# Exploring a nanobody interface with PSPTO_4420

The target is the UPF0102 protein PSPTO_4420 from Pseudomonas syringae pv. tomato.

Target sequence: MIPRSTRQQAGREAEAFALQFLQQQGLRLIEQNWLCKRGELDLVMLDGDTVVFVEVRYRRHCGWGGAVESVDFRKQGKLVTAAQLFLQQVSCWADYPCRFDVIAIEGSPGSFDGSTVPLNWIKSAFDS

Starting nanobody, numbered sequentially along the chain: ELQLVESGGGLVQAGGSLTVSCAASGFTLSDMIMHWSRQAPGKERELVATIRSDGGTNYADTVKGRFTISRDNAKNTLYLQMNSLKPEDTAMYYCARRDRSKLTGVYWGQGTQVTVSG

This is the structural model for those sequences.
Amino acid sequence: MIPRSTRQQAGREAEAFALQFLQQQGLRLIEQNWLCKRGELDLVMLDGDTVVFVEVRYRRHCGWGGAVESVDFRKQGKLVTAAQLFLQQVSCWADYPCRFDVIAIEGSPGSFDGSTVPLNWIKSAFDS
Amino acid sequence: ELQLVESGGGLVQAGGSLTVSCAASGFTLSDMIMHWSRQAPGKERELVATIRSDGGTNYADTVKGRFTISRDNAKNTLYLQMNSLKPEDTAMYYCARRDRSKLTGVYWGQGTQVTVSG
């Protein structure tokens, strides 16, 4: 049985790795772990003049039937709602073009130590 | 009523130039971030260029140095000047702005076809 705190720590490490990766790709951080009553946005990044809402998905090991990169319809709805609230509250971004990206990461806790960690960046993963 | 009407597309030979334009009504162009996007058949749309209300611009890497976005505020018209055109630039070109009623919603024009031969 894996302790809950170890799973949460692995998720935070995966998110930090994703952020570092995206910054190396030239994206700028706008906000991290932005929380509202309707949900949470993992990373809000700027890619040129596009505001990018990035969902970070983490899986401990390679499992068969790998749909880790996909975001189901209900989760998509929650992300859209949270992103709309973000733009309403942080209105300087309200008129920028937007997109949703997914970063899918596989690995064990403590393995996020460089470019050898499997990472899949899916740009424009879903529409709103 | 908000409308965006693109024009100026056509057939052009590789290496040539073309300017497309977009007449806007129902809002003031300079109040918005405006952009050009393009979509080739069977492909996802690609953001090509943006112009912010302060006049700042940004370009996709695939067109940087070849395309220029601009606007004429008196005519409420957006332009995309395309130089050194390549067959890969063949697409329907749309001017657009954000639709605040939907997150990734965009008010699109009808588009204007650019076809680059040779």

Every structure here, and every gain, loss or unchanged outcome, is a computed estimate rather than a measurement.

## Trial 1: Arg100→Ser

Arg100, in the binder's CDR3 loop, forms a salt bridge with the target's Asp95. Replacing it with serine brings a large predicted loss against the starting design. The variant has no reliable modelled pose, so its contacts are unknown. Giving up a long, charged side chain may be the cause.

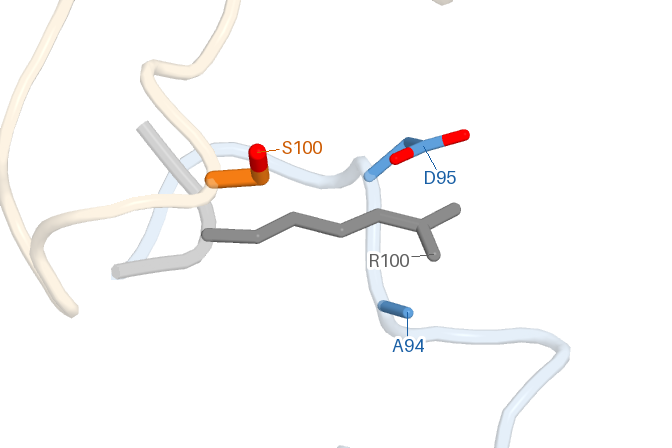
Arg100→Ser, with the old side chain in gray, the new one in orange, and target residues Ala94 and Asp95 in blue. The close-ups each come from a single predicted structure, whose polar contacts are dashed; a bond that most other predictions lack is treated as absent in the text.

## Trial 2: Arg52→Gln

In CDR2, Arg52 lies against the target's Asp49 and Tyr96 and makes a salt bridge to the aspartate. The glutamine variant is a far poorer predicted binder, with no convincing placement on the target. Glutamine is polar but neutral, so the missing charge pairing probably contributes.

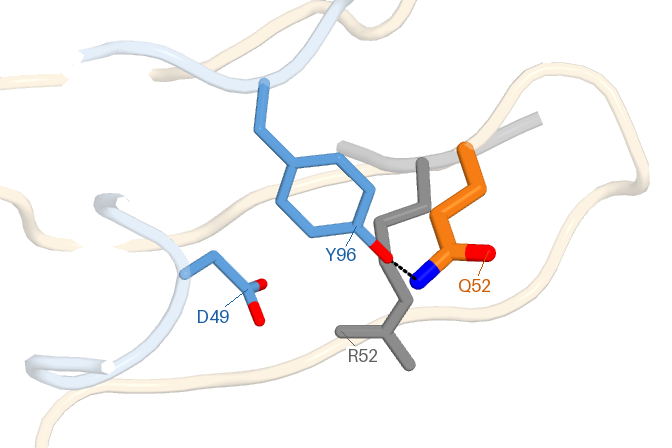
Arg52→Gln beside target residues Asp49 and Tyr96.

## Trial 3: Ser101→Thr

This mutation adds a methyl group to Ser101, a CDR3 residue with no lasting target contact. Predicted binding is essentially unchanged, and serine stays. Threonine does not engage the target either, which likely explains why the swap matters so little.

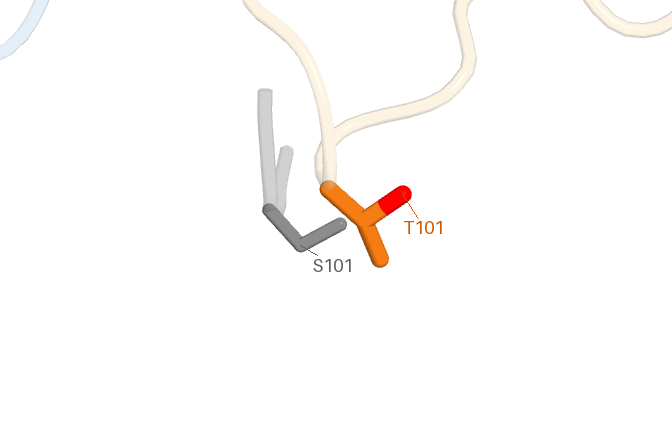
Ser101→Thr, with no target residue near enough to draw.

## Trial 4: Lys102→Ile

Next along CDR3, Lys102 also lacks a consistent partner on the target. Isoleucine here produces a large predicted loss and leaves the pose uncertain. Direct contacts do not explain this. Perhaps a branched, hydrophobic residue disturbs the loop's shape.

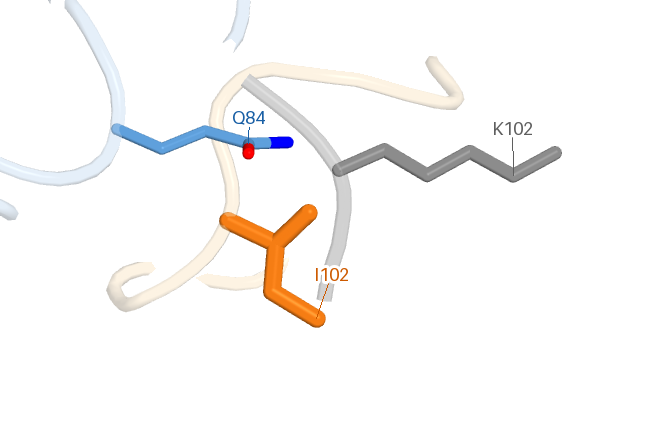
Lys102→Ile near the target's Gln84.

## Trial 5: Ile33→Leu

Ile33 in CDR1 rests against the target's Asp95 and Tyr96. With leucine, the nanobody is a better predicted binder and becomes the best design so far.

Leu33 keeps those contacts and also reaches the target's Pro97. Moving the branch farther from the backbone may fit this loop better. The predicted gain comes despite changes elsewhere: binder Arg52 leaves target Tyr96, binder Leu103 leaves target Phe53, and binder Thr104 loses a hydrogen bond to the backbone of target Ser128.

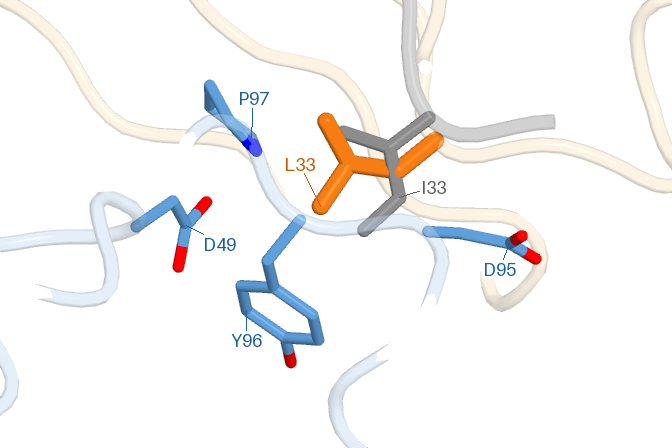
Ile33→Leu among target residues Asp49, Asp95, Tyr96 and Pro97.

## Trial 6: Thr50→Tyr

CDR2's Thr50 touches the target's Asp49 and hydrogen bonds to it. Tyrosine causes a large predicted loss relative to the Leu33 design, and no dependable pose emerges. Both residues carry a hydroxyl, but tyrosine holds it beyond a bulky ring that probably cannot fit the same space.

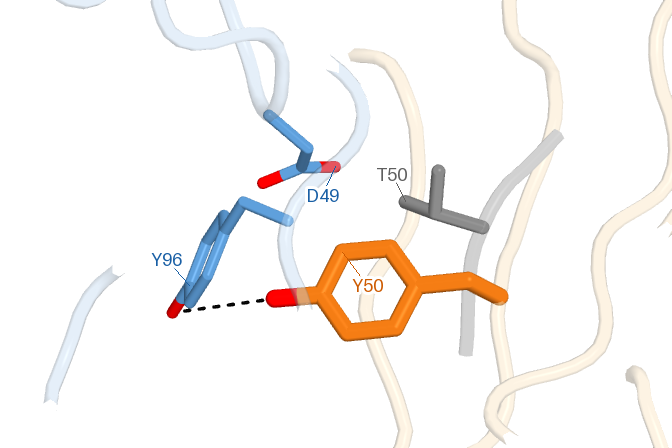
Thr50→Tyr with target residues Asp49 and Tyr96.

## Trial 7: Lys102→Arg

In the best design so far, Lys102 only grazes the target's Gln84. Arginine leaves predicted binding about level and is not kept. It makes no persistent contact. Taken with the isoleucine result, this suggests that the loop prefers a flexible, positive residue here even without a firm partner.

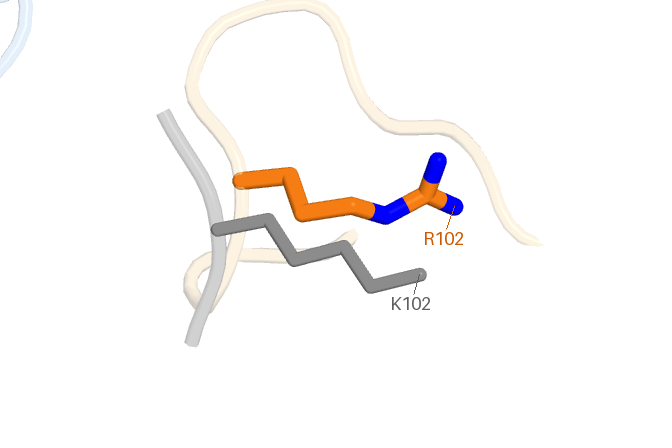
Lys102→Arg, with no target residue close enough to show.

## Trial 8: Arg52→Lys

Lysine preserves the positive charge of the binder's Arg52, which at this stage leans on the target's Asp49 and pairs with its charge. The result is a much poorer predicted binder.

Lys52 still forms the salt bridge and also touches target Tyr96. Binder Thr104 regains its hydrogen bond to the backbone of target Ser128, while binder Asn58 loses target Gly48. Charge alone seems insufficient, and arginine's flat guanidinium group may offer a geometry that lysine cannot match.

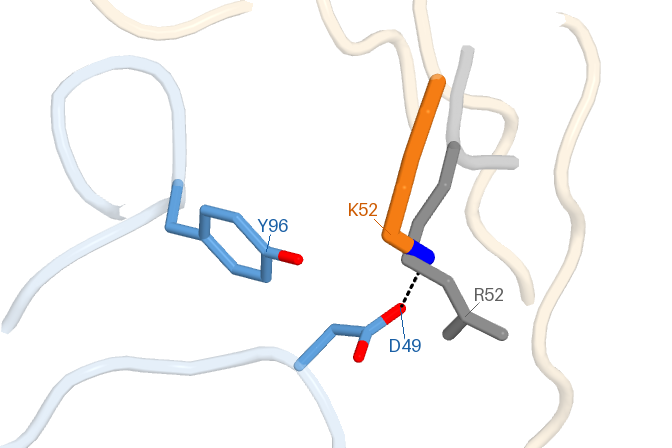
Arg52→Lys next to target residues Asp49 and Tyr96.

## Trial 9: His35→Trp

His35 in CDR1 sits against the target's Pro97. Enlarging it to tryptophan yields a predicted gain, and the mutation is carried forward with Leu33. Trp35 meets the same proline, and binder Arg52 recovers its contact with target Tyr96. Proline rings pack well on aromatic faces, so the broader indole plausibly provides a better seat.

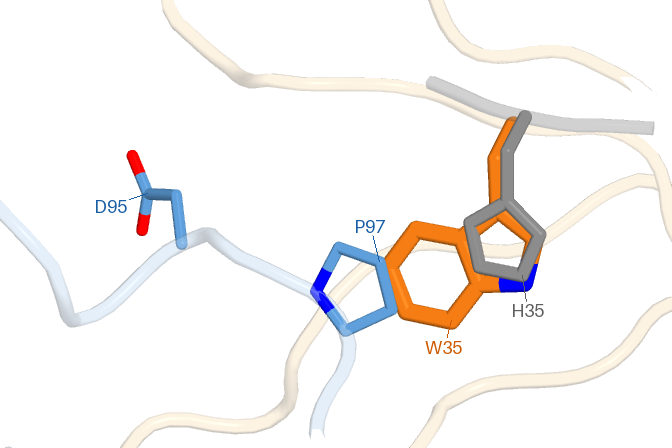
His35→Trp with target residues Asp95 and Pro97.

## Trial 10: Thr104→Tyr

Thr104 in CDR3 now contacts the target's Gln84 and Cys98, and its backbone hydrogen bonds to that glutamine. Tyrosine is neither a better nor a poorer predicted binder, so threonine remains.

The ring only brushes target Val80, Phe100, Phe126 and Asp127, while binder Leu103 picks up target Ala83, Cys98 and Phe100. That new packing may offset the loss of threonine's interactions.

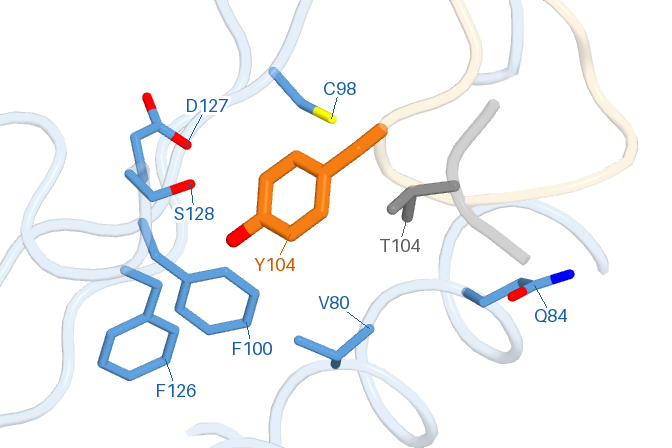
Thr104→Tyr amid target residues including Val80, Gln84, Phe100, Phe126 and Asp127.

## Trial 11: Thr104→Leu

The same binder threonine, lying against target Gln84 and Cys98, becomes leucine. This is a predicted gain, and Leu104 joins Leu33 and Trp35 in the best design so far.

Leucine retains those contacts and the backbone hydrogen bond, and adds the target's Val80, Ala83, Phe100 and Ser128. This largely nonpolar patch, where helix meets strand, appears to suit leucine better than small, polar threonine or a rigid tyrosine ring.

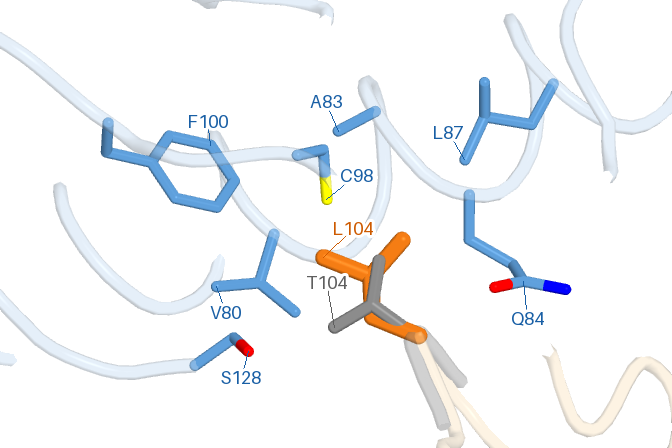
Thr104→Leu with target residues Val80, Ala83, Gln84, Leu87, Cys98, Phe100 and Ser128.

## Trial 12: Arg98→Phe

Arg98 in CDR3 lies along the target's Asp95 and Tyr96. Phenylalanine makes the nanobody a far poorer predicted binder, without a trustworthy pose. A stiff, uncharged ring is probably a poor substitute for flexible arginine beside an acidic residue.

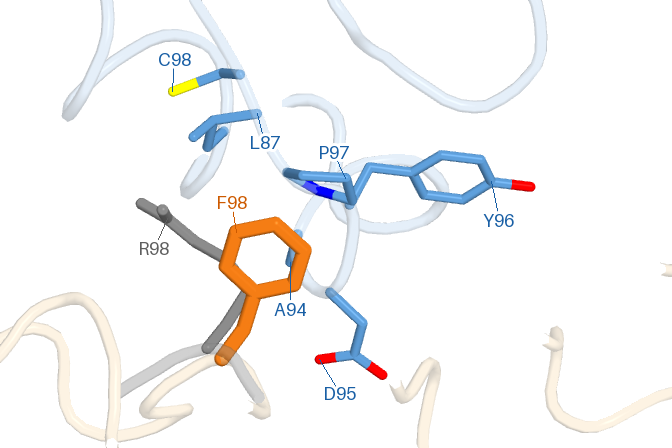
Arg98→Phe laid onto the earlier design's pose, with target residues including Ala94, Asp95 and Tyr96.

## Trial 13: Arg98→Leu

Leucine offers a smaller, aliphatic replacement for the binder's Arg98, beside target Asp95 and Tyr96. A large predicted loss follows, and the complex cannot be modelled with confidence. Since both hydrophobic replacements fare badly, arginine's charge, reach or hydrogen bonding likely matters beyond simple packing.

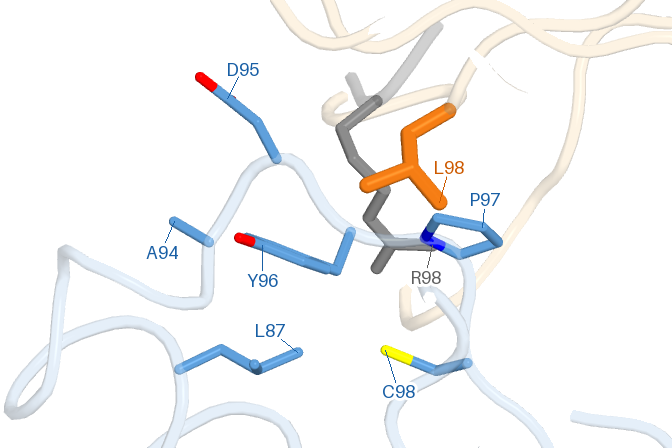
Arg98→Leu with the target's Leu87 and Ala94 through Cys98.

## Trial 14: Arg100→Ile

Isoleucine replaces the binder's Arg100, which is still salt-bridged to target Asp95. The predicted loss is large, and no clear binding arrangement is found. As with serine, a shorter, uncharged residue may be unsuitable for this part of CDR3.

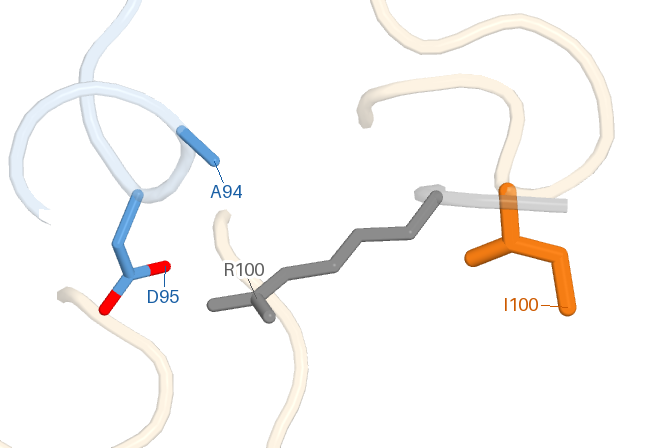
Arg100→Ile near target residues Ala94 and Asp95.

## Trial 15: Arg52→Asn

The binder's Arg52, paired with target Asp49 and touching Tyr96, is shortened to asparagine. This variant is a much poorer predicted binder.

Asn52 has no sustained hold on the target. The binder's Leu47 and Asn58 make new interactions with target Asp49, but binder Met32 and Leu33 lose target Asp95, and Leu33 also loses target Pro97. Arginine may therefore help hold CDR1 against the target.

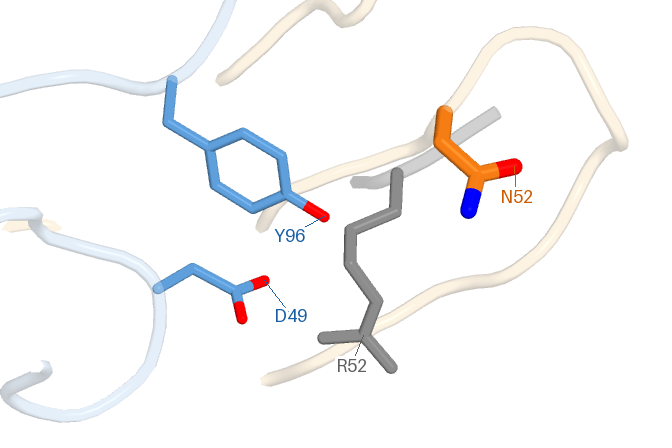
Arg52→Asn alongside target residues Asp49 and Tyr96.

## Trial 16: Arg100→Glu

Glutamate reverses the charge of the binder's Arg100, the salt-bridge partner of target Asp95. There is no appreciable predicted gain or loss, and arginine stays.

Glu100 has no regular target contact, while binder Leu33 gains a backbone hydrogen bond to target Asp95, which may compensate. The salt bridge thus looks dispensable, and its removal alone cannot explain the serine and isoleucine results. A long, charged side chain of either sign may be what suits this position.

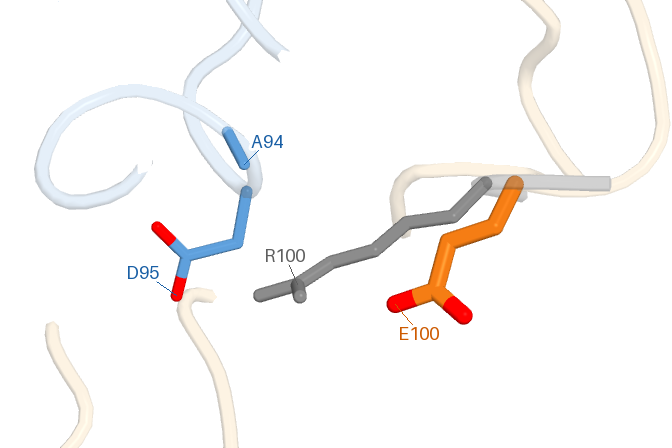
Arg100→Glu with target residues Ala94 and Asp95.

## What this target wants from a binder

The best design overall combines Ile33→Leu, His35→Trp and Thr104→Leu. It is a far better predicted binder than the start, with a confidently modelled interface.

Final sequence: ELQLVESGGGLVQAGGSLTVSCAASGFTLSDMLMWWSRQAPGKERELVATIRSDGGTNYADTVKGRFTISRDNAKNTLYLQMNSLKPEDTAMYYCARRDRSKLLGVYWGQGTQVTVSG

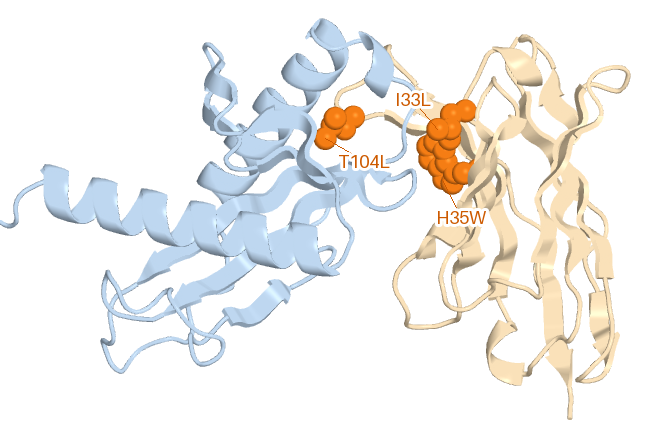
The final complex, with the target in pale blue, the binder in pale orange and side chains that differ from the start as orange spheres.

The predictions favor well-fitted hydrophobic side chains in two regions. Against the target's Asp95–Pro97 loop, they prefer leucine at binder position 33 and a broad aromatic ring at 35. On the patch around target Val80, Ala83, Cys98 and Phe100, they prefer leucine at binder position 104, where tyrosine adds no benefit.

They also favor keeping the binder's polar residues: Arg52 and compact Thr50 against target Asp49, and Arg98 beside target Asp95 and Tyr96. Binder position 100 accepts arginine or glutamate, 101 serine or threonine, and 102 lysine or arginine.

The binder changes they argue against are a bulky ring at 50, replacing Arg52 even with lysine, hydrophobic residues at 98 or 102, and shorter, uncharged residues at 100.